Shaping a nanobody against a peptidase inhibitor family I36 protein

A site built mostly from beta strands poses a mixed chemical problem: a binder must cover nonpolar side chains without burying charges or backbone groups that lack a partner. The target here, a peptidase inhibitor family I36 protein from Actinomycetes, presented such a surface. Every structure and binding effect described below was predicted by computation, and none was measured.

Target sequence: MRKVKMMRTAAALALAVGTMTAVTATQAQAAEAAASHGCPSGYVCAYPGAGWNGDRPSHKWYTYGAHNLSNMVGTYRLYNNQTGGATVRTCTGYNGTGCQGYLPAGWYIDKDMTPINSITLQP

Starting nanobody: QVQLVETGGGLVQPGGSLRLSCTASGFTLSDELTTWYRQAPGKQRELVAVISPGDGRTNYTDSVRGRFTISRDNTKNMVYLQMNSLKPEDTAVYYCNVFDLASWGQGTQVTVSS

Co-folded model of the target and the binder:
């Protein structure tokens, strides 16, 4: 079963709860606190199974364009932590061919990645 | 055969309201991440609103937050976009889409004339 969760990142929600003490060293800590479930801002991340894998993504992608996949069998949580409204698509072919719909920034979905052979990141 | 059909667009004065409908056939919308997008002439498609499968959590782009409401009627297999306090900058073709399908609907034109 495919699962879709909150549009906002958990890290963003933790920052929205923002009651973490604001100290002068927070510039670097705020940047890391914006990293959601171990997925840095601007990245798309994948996690084995239907969870966050202890906040340890197994895959991360940053650059726009197609990224070929290998050995991604079974369900992964695909998390779009890109900025600027960028999206990610799953594609049944290599090199960004046979692409499906779009996952908006801030969203994640649990998807059987077995038939997926590439993803595309696009602004 | 799976299909998405958008309806409910039209011409409206600023401050007016419209309700758009997205009707799915061949699959169950409550199982899908469903998104309303819009595209104005010469502009890139932009996100408007999202509704999650199952529990129906929602989110909106900032420019429509508080004015637009996305909702789902599982008995009719439809997703709606209630658009209130419409502005000329809301003028666009509106599309619904789901993540697992490569198909877009044909879209429905919304025109907000001053």
């Amino acid at each position: 079963m495919r699962k879709v969760k909150m549009m906002r990142t958990a890290a963003a929600l933790a920052l929205a709860v923002g009651t973490m003490t604001a100290v002068t060293a927070t510039q670097a800590q705020a940047a890391e606190a914006a990293a959601s479930h171990g997925c840095p801002s601007g990245y798309v991340c994948a996690y084995p199974g239907a969870g966050w894998n202890g906040d340890r993504p197994s895959h991360k992608w940053y650059t726009y364009g197609a990224h070929n996949l290998s050995n991604m069998v079974g369900t992964y949580r695909l998390y779009n932590n890109q900025t600027g409204g960028a999206t990610v698509r799953t594609c049944t072919g290599y090199n960004g061919t046979g692409c499906q719909g779009y996952l908006p920034a801030g969203w994640y979905i649990d998807k059987d990645m077995t038939p997926i052979n590439s993803i595309t990141l696009q602004p | 055969q799976v299909q998405l059909v958008e309806t409910g667009g039209g011409l409206v004065q600023p401050g007016g309201s419209l309700r758009l409908s997205c009707t799915a056939s061949g699959f169950t919308l409550s199982d899908e991440l469903t998104t309303w997008y819009r595209q104005a002439p010469g502009k890139q498609r932009e996100l408007v609103a999202v509704i999650s499968p199952g529990d129906g959590r929602t989110n909106y782009t900032d420019s429509v937050r508080g004015r637009f409401t996305i909702s789902r009627d599982n008995t009719k297999n439809m997703v709606y976009l209630q658009m209130n306090s419409l502005k000329p900058e809301d003028t666009a073709v509106y599309y619904c889409n789901v993540f697992d399908l490569a198909s877009w609907g044909q879209g429905t034109q919304v025109t907000v004339s001053s």

Residues were numbered sequentially along each chain, not by an antibody convention. Initially, binder L33, V50 and S52 lay against target W107, and binder L47 and V50 against target P104. In CDR3, F99 and L101 formed backbone hydrogen bonds with target G101, while D100 paired with target K111. Each mutant was made from and compared with the baseline, the best design up to that point.

The first mutant combined E32W, S52L and P53W, and the predicted verdict was strongly detrimental. Of the replaced residues, only S52 had made a steady contact, with target W107. Three bulkier side chains may have crowded the interface, but the mutant could not be placed reliably enough to tell.

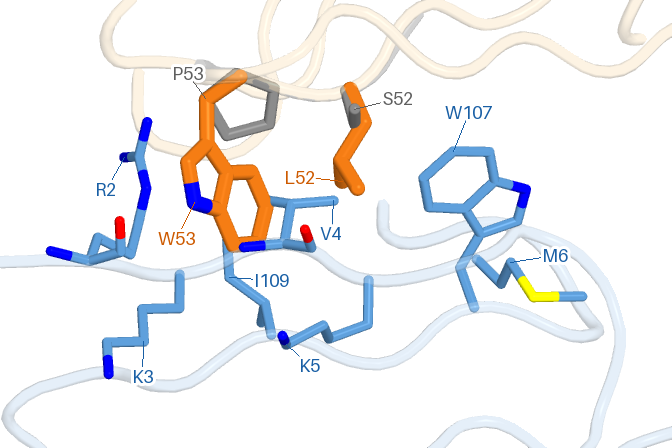
P53W and S52L are laid onto the baseline pose near target V4, W107 and I109, with old side chains gray, new ones orange and target residues blue. Throughout, dashed lines are the polar contacts of just the one model drawn; the text counts only contacts that most of the models share.

The computed effect of D31L, S52N and D100E on affinity was severely detrimental. Binder D31 had no steady partner, but S52 had touched target W107 and D100 had formed a salt bridge with target K111. Glutamate kept the charge while lengthening its reach. With no dependable pose, the responsible mutation remained unknown.

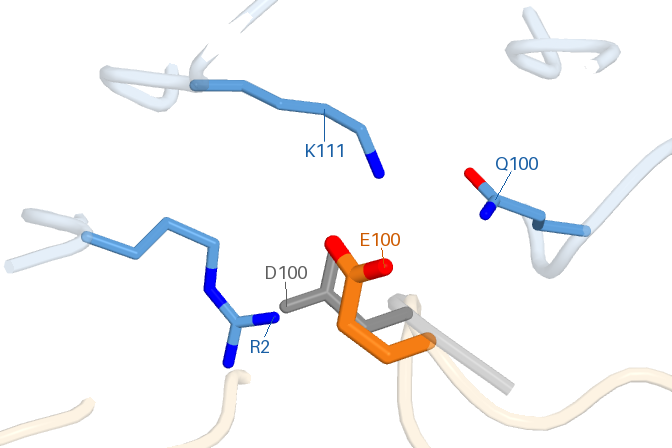
D100E is laid onto the baseline pose beside target Q100 and K111.

N59D was tested alone, and the prediction was neutral. The asparagine had grazed target M7, R8 and W107; in a shifted pose, the aspartate rested against target M6, R8 and W107 and formed a salt bridge with R8. The ion pair may only have repaid the cost of removing water from its charges. The baseline stood.

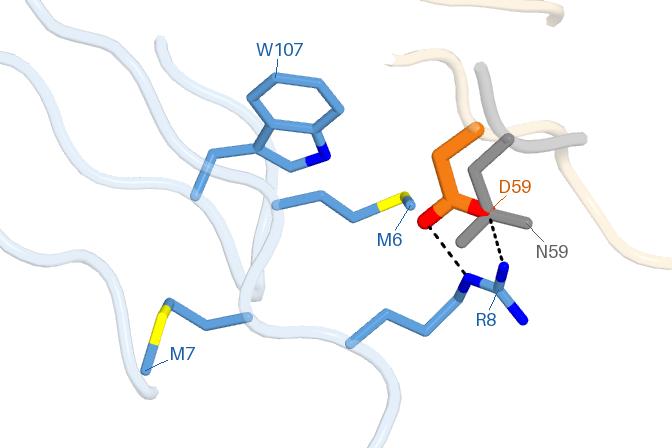
N59D is shown with target M6, M7, R8 and W107.

L33V, R57D and F99L together were expected to weaken binding greatly, and no credible complex emerged. Binder L33 had touched target W107, and F99 had spanned target T90, G101, Y102, L103, I109 and K111. Shrinking both may have outweighed any benefit of reversing the charge on binder R57, which had sat near target K5.

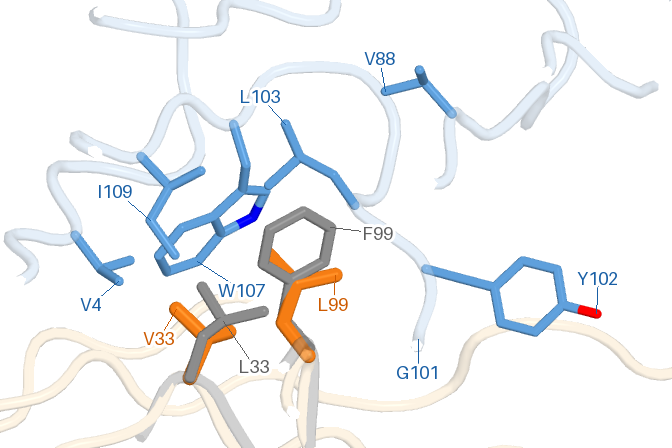
F99L and L33V are laid onto the baseline pose near target Y102, L103, W107 and I109.

For the T35I, I51L and S52Y mutant, the modelled verdict was highly detrimental. Binder T35 had only brushed target P104, I51 had no steady contact, and S52 had met target W107. Tyrosine may have been too large there, although the uncertain pose and accompanying mutations left this unresolved.

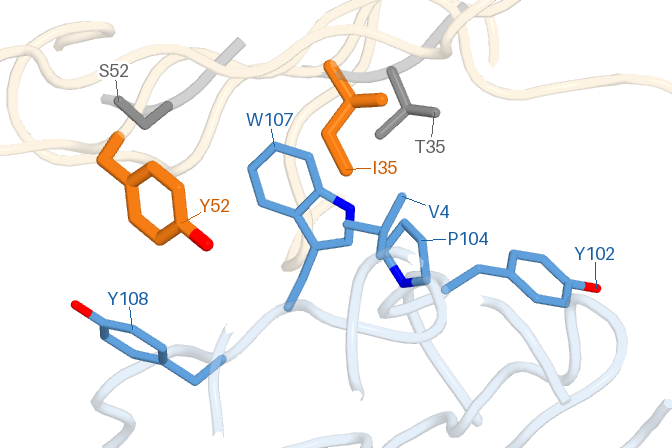
S52Y and T35I are shown with target Y102, P104 and W107.

The predicted effect of P53E, N59D and F99P on affinity was beneficial, and all three entered the baseline. Binder position 53 still lacked a steady partner, while D59 settled against target W107. P99 touched fewer residues than phenylalanine had, but kept target Y102 and L103 and the backbone bond to target G101.

As the pose shifted, binder T35 gained packing on target P104, and binder N97 met target Y102 and hydrogen-bonded to its backbone. Binder S52 lost its packing and L101 its backbone bond. Proline restricts the backbone and may have steadied CDR3, but its contribution was not isolated.

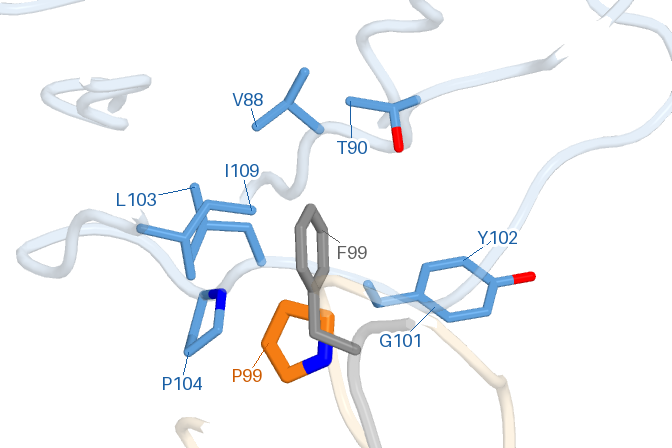
F99P is shown with target G101, Y102, L103 and I109.

V50A came next, and the computed verdict was a loss. Both valine and alanine at this CDR2 position touched target W107, so the contacts alone did not explain it. Alanine probably covered less of the indole ring.

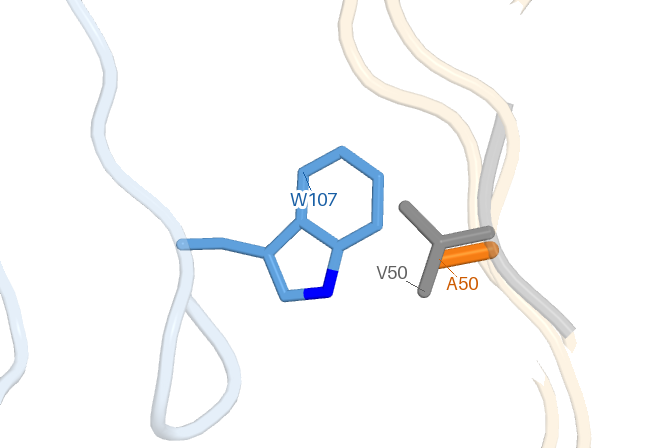
V50A is shown beside target W107.

D31N, G54K and A102P were expected to improve binding, and all were carried forward. Where glycine had made no steady contact, binder K54 lay along target Y108 and formed a salt bridge with target D110, despite nearby target R77. Lysine's hydrocarbon stem and charged tip plausibly suited that aromatic and acidic pair, though it was not tested alone. Binder position 31 remained without a steady partner and 102 remained marginal. In the shifted pose, binder P99 reached target I109 and L101 regained its backbone bond, while binder S103 left target Y102.

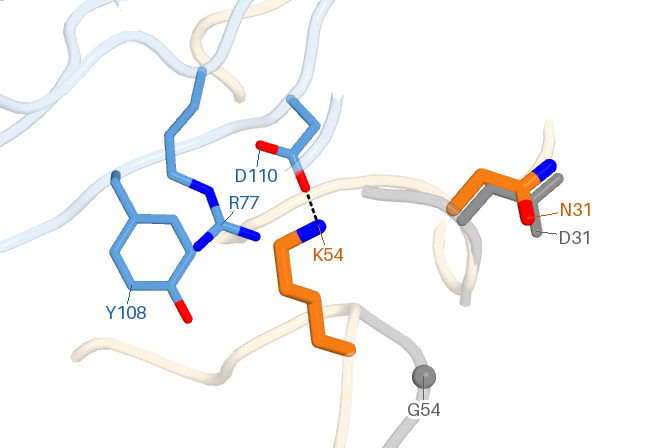
G54K and D31N are shown with target R77, Y108 and D110, with the old binder laid onto the new pose.

The K54L, D59S and P102D mutant was predicted to be far poorer and had no trustworthy pose. Leucine could not reproduce the salt bridge from binder K54 to target D110, which offered one explanation. However, binder D59 had touched target W107, and P102 had skimmed target C99 and Q100, so those mutations could also have mattered.

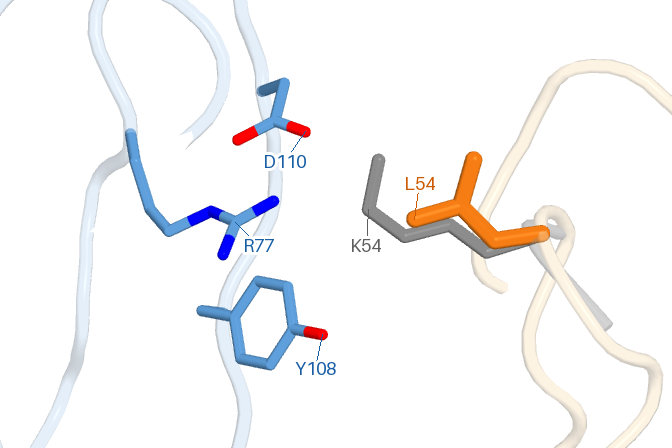
K54L is laid onto the baseline pose near target R77, Y108 and D110.

The modelled effect of N97V on affinity was strongly detrimental, leaving no reliable placement. The CDR3 asparagine had hydrogen-bonded to the backbone of target Y102, which valine's branched, nonpolar side chain could not do. Because this mutation came alone, it pointed to that polar contact as an anchor.

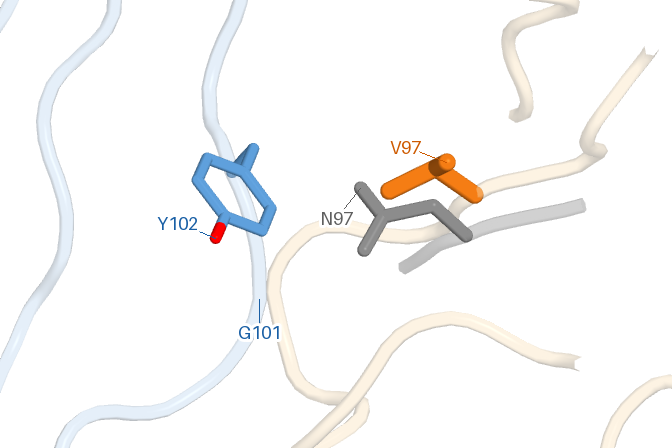
N97V is shown with target G101 and Y102.

S52A, R57L and D59N were assessed together, with a large predicted loss. Binder S52 and R57 had grazed target W107, and D59 had packed against it. Afterwards, A52 brushed target V4 and W107, while L57 and N59 lay on target M6. The pose moved, separating binder L33 from target I109 and binder K54 from target Y108 and R77. The new contacts apparently did not repay the lost packing on the strand.

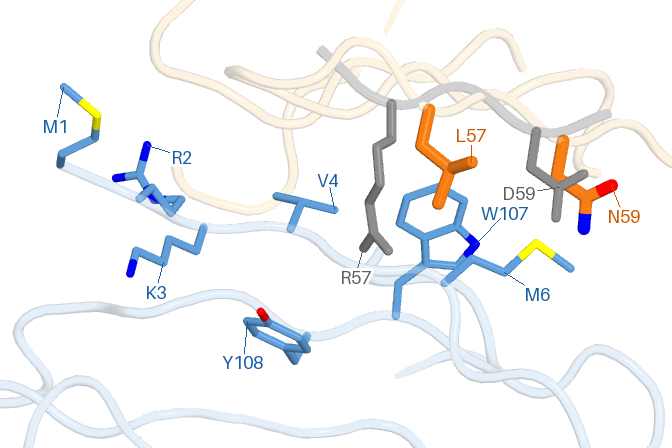
D59N and R57L are shown with target M6, W107 and Y108.

V50Y, D59V and D100Q were expected to weaken binding sharply, and the pose became uncertain. Binder V50 and D59 had both met target W107, while D100 had made backbone hydrogen bonds to target Q100 and K111 and a salt bridge with the latter. Crowding by tyrosine and loss of the negative charge were both plausible causes.

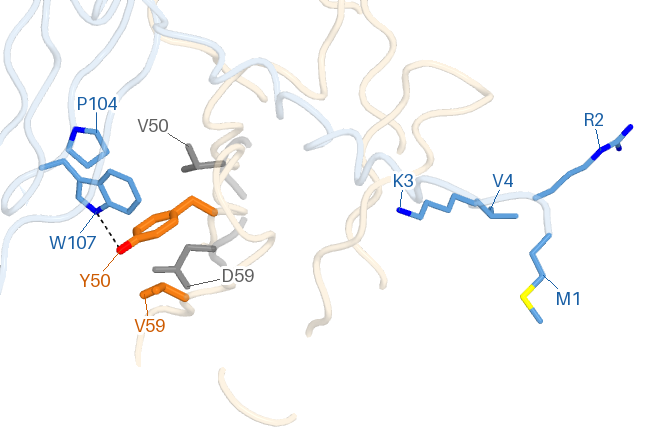
V50Y and D59V are shown with target P104 and W107.

For the L33K, N97D and D100N mutant, the computed verdict was severely detrimental, with no convincing complex. L33K put a charge where leucine had covered target P104, W107 and I109. N97D removed a hydrogen-bond donor beside the backbone of target Y102, and D100N neutralized the partner of target K111. Any of these could have contributed.

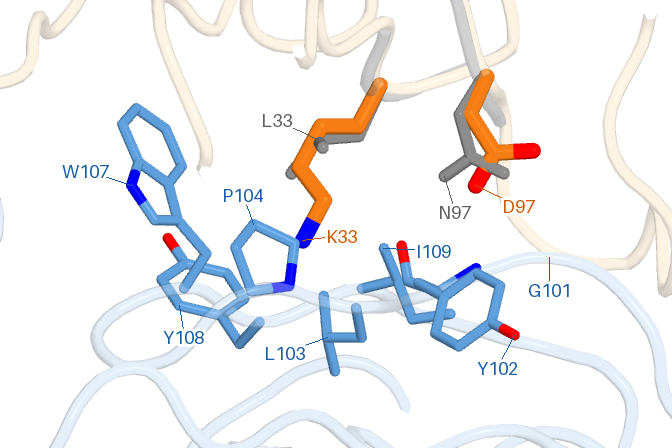
L33K and N97D are laid onto the baseline pose near target Y102, P104, W107 and I109.

The predicted effect of L101G on affinity was beneficial, and it joined the baseline. Like leucine, the binder's glycine bonded through its backbone to target G101. Binder S103 and W104 gained hydrogen bonds to target R89 and Y102, respectively, while binder D59 loosened from target W107. Glycine's flexibility may have let the end of CDR3 settle more favorably.

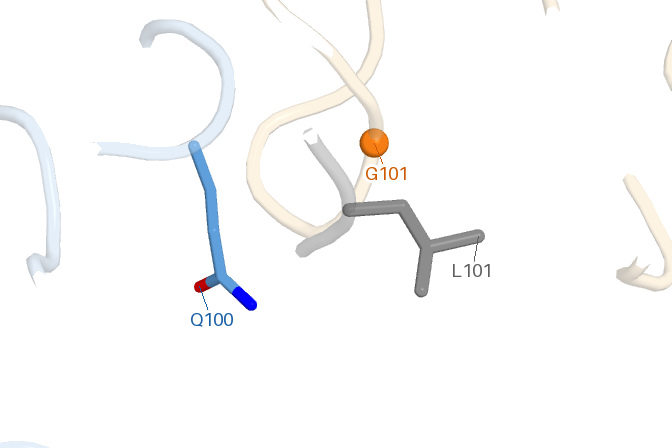
L101G is shown near target Q100.

Binder G101N was then assessed, and the prediction was a loss. The backbone bond to target G101 persisted, but binder T35 no longer packed against target P104. Since glycine outperformed both leucine and asparagine, backbone freedom seemed more useful here than a side chain.

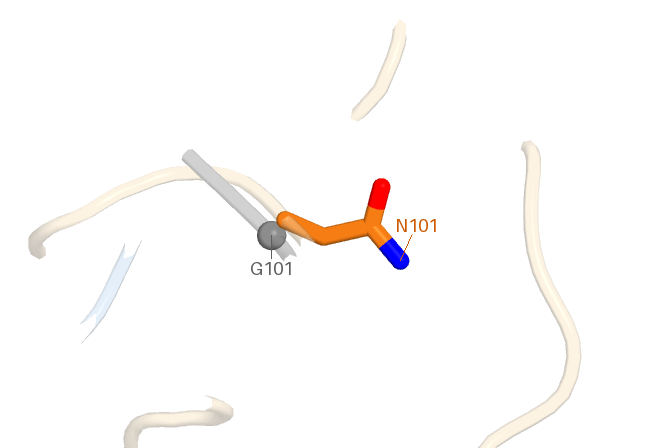
Binder G101N is shown with no target residue close enough to be drawn.

D59F was expected to leave binding about as it was, and the baseline was kept. Phenylalanine rested on target W107, which aspartate had only grazed. That gain was perhaps offset by lost packing of binder T35 and L47 on target P104, and of binder N97 on target Y102.

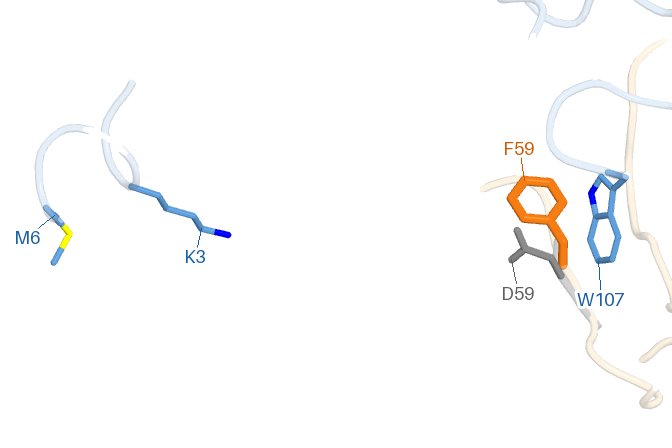
D59F is shown with target K3, M6 and W107.

The best design overall carried D31N, P53E, G54K, N59D, F99P, L101G and A102P. It was predicted to bind far better than the starting nanobody, and its interface was modelled with confidence.

Final sequence: QVQLVETGGGLVQPGGSLRLSCTASGFTLSNELTTWYRQAPGKQRELVAVISEKDGRTDYTDSVRGRFTISRDNTKNMVYLQMNSLKPEDTAVYYCNVPDGPSWGQGTQVTVSS

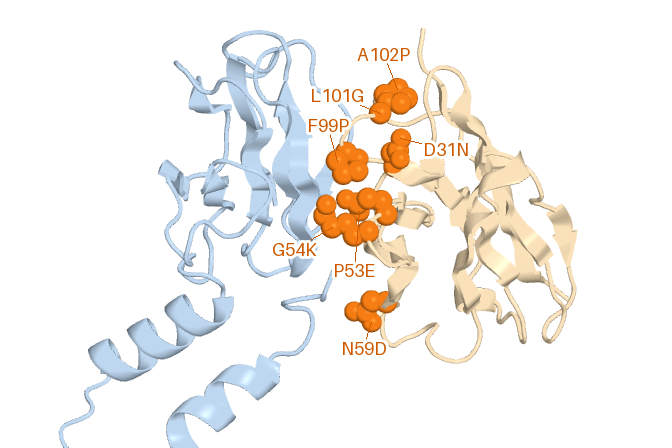
The final complex is shown with the target pale blue, the binder pale orange and side chains that differ from the start as orange spheres.

For this target, the predictions favored moderately sized side chains over the nonpolar patch of target P104, W107 and I109, supplied by binder L33, T35, L47 and V50. Along target G101 to L103, they favored an amide at binder 97, proline at 99 and glycine at 101, with binder W104 on target Y102 and binder S103 reaching target R89. Complementary charges completed the interface, binder K54 with target D110 and binder D100 with target K111, although support for these and for P99 came from combined mutations.

The predictions argued most directly against shrinking binder V50, replacing N97 with valine, or keeping leucine or asparagine at 101. Every mutant that altered binder L33, S52 or D100 also fared badly, though always alongside other mutations. Added contacts at binder 59 alone brought no predicted gain, suggesting that a new contact is best weighed against what the rest of the interface gives up.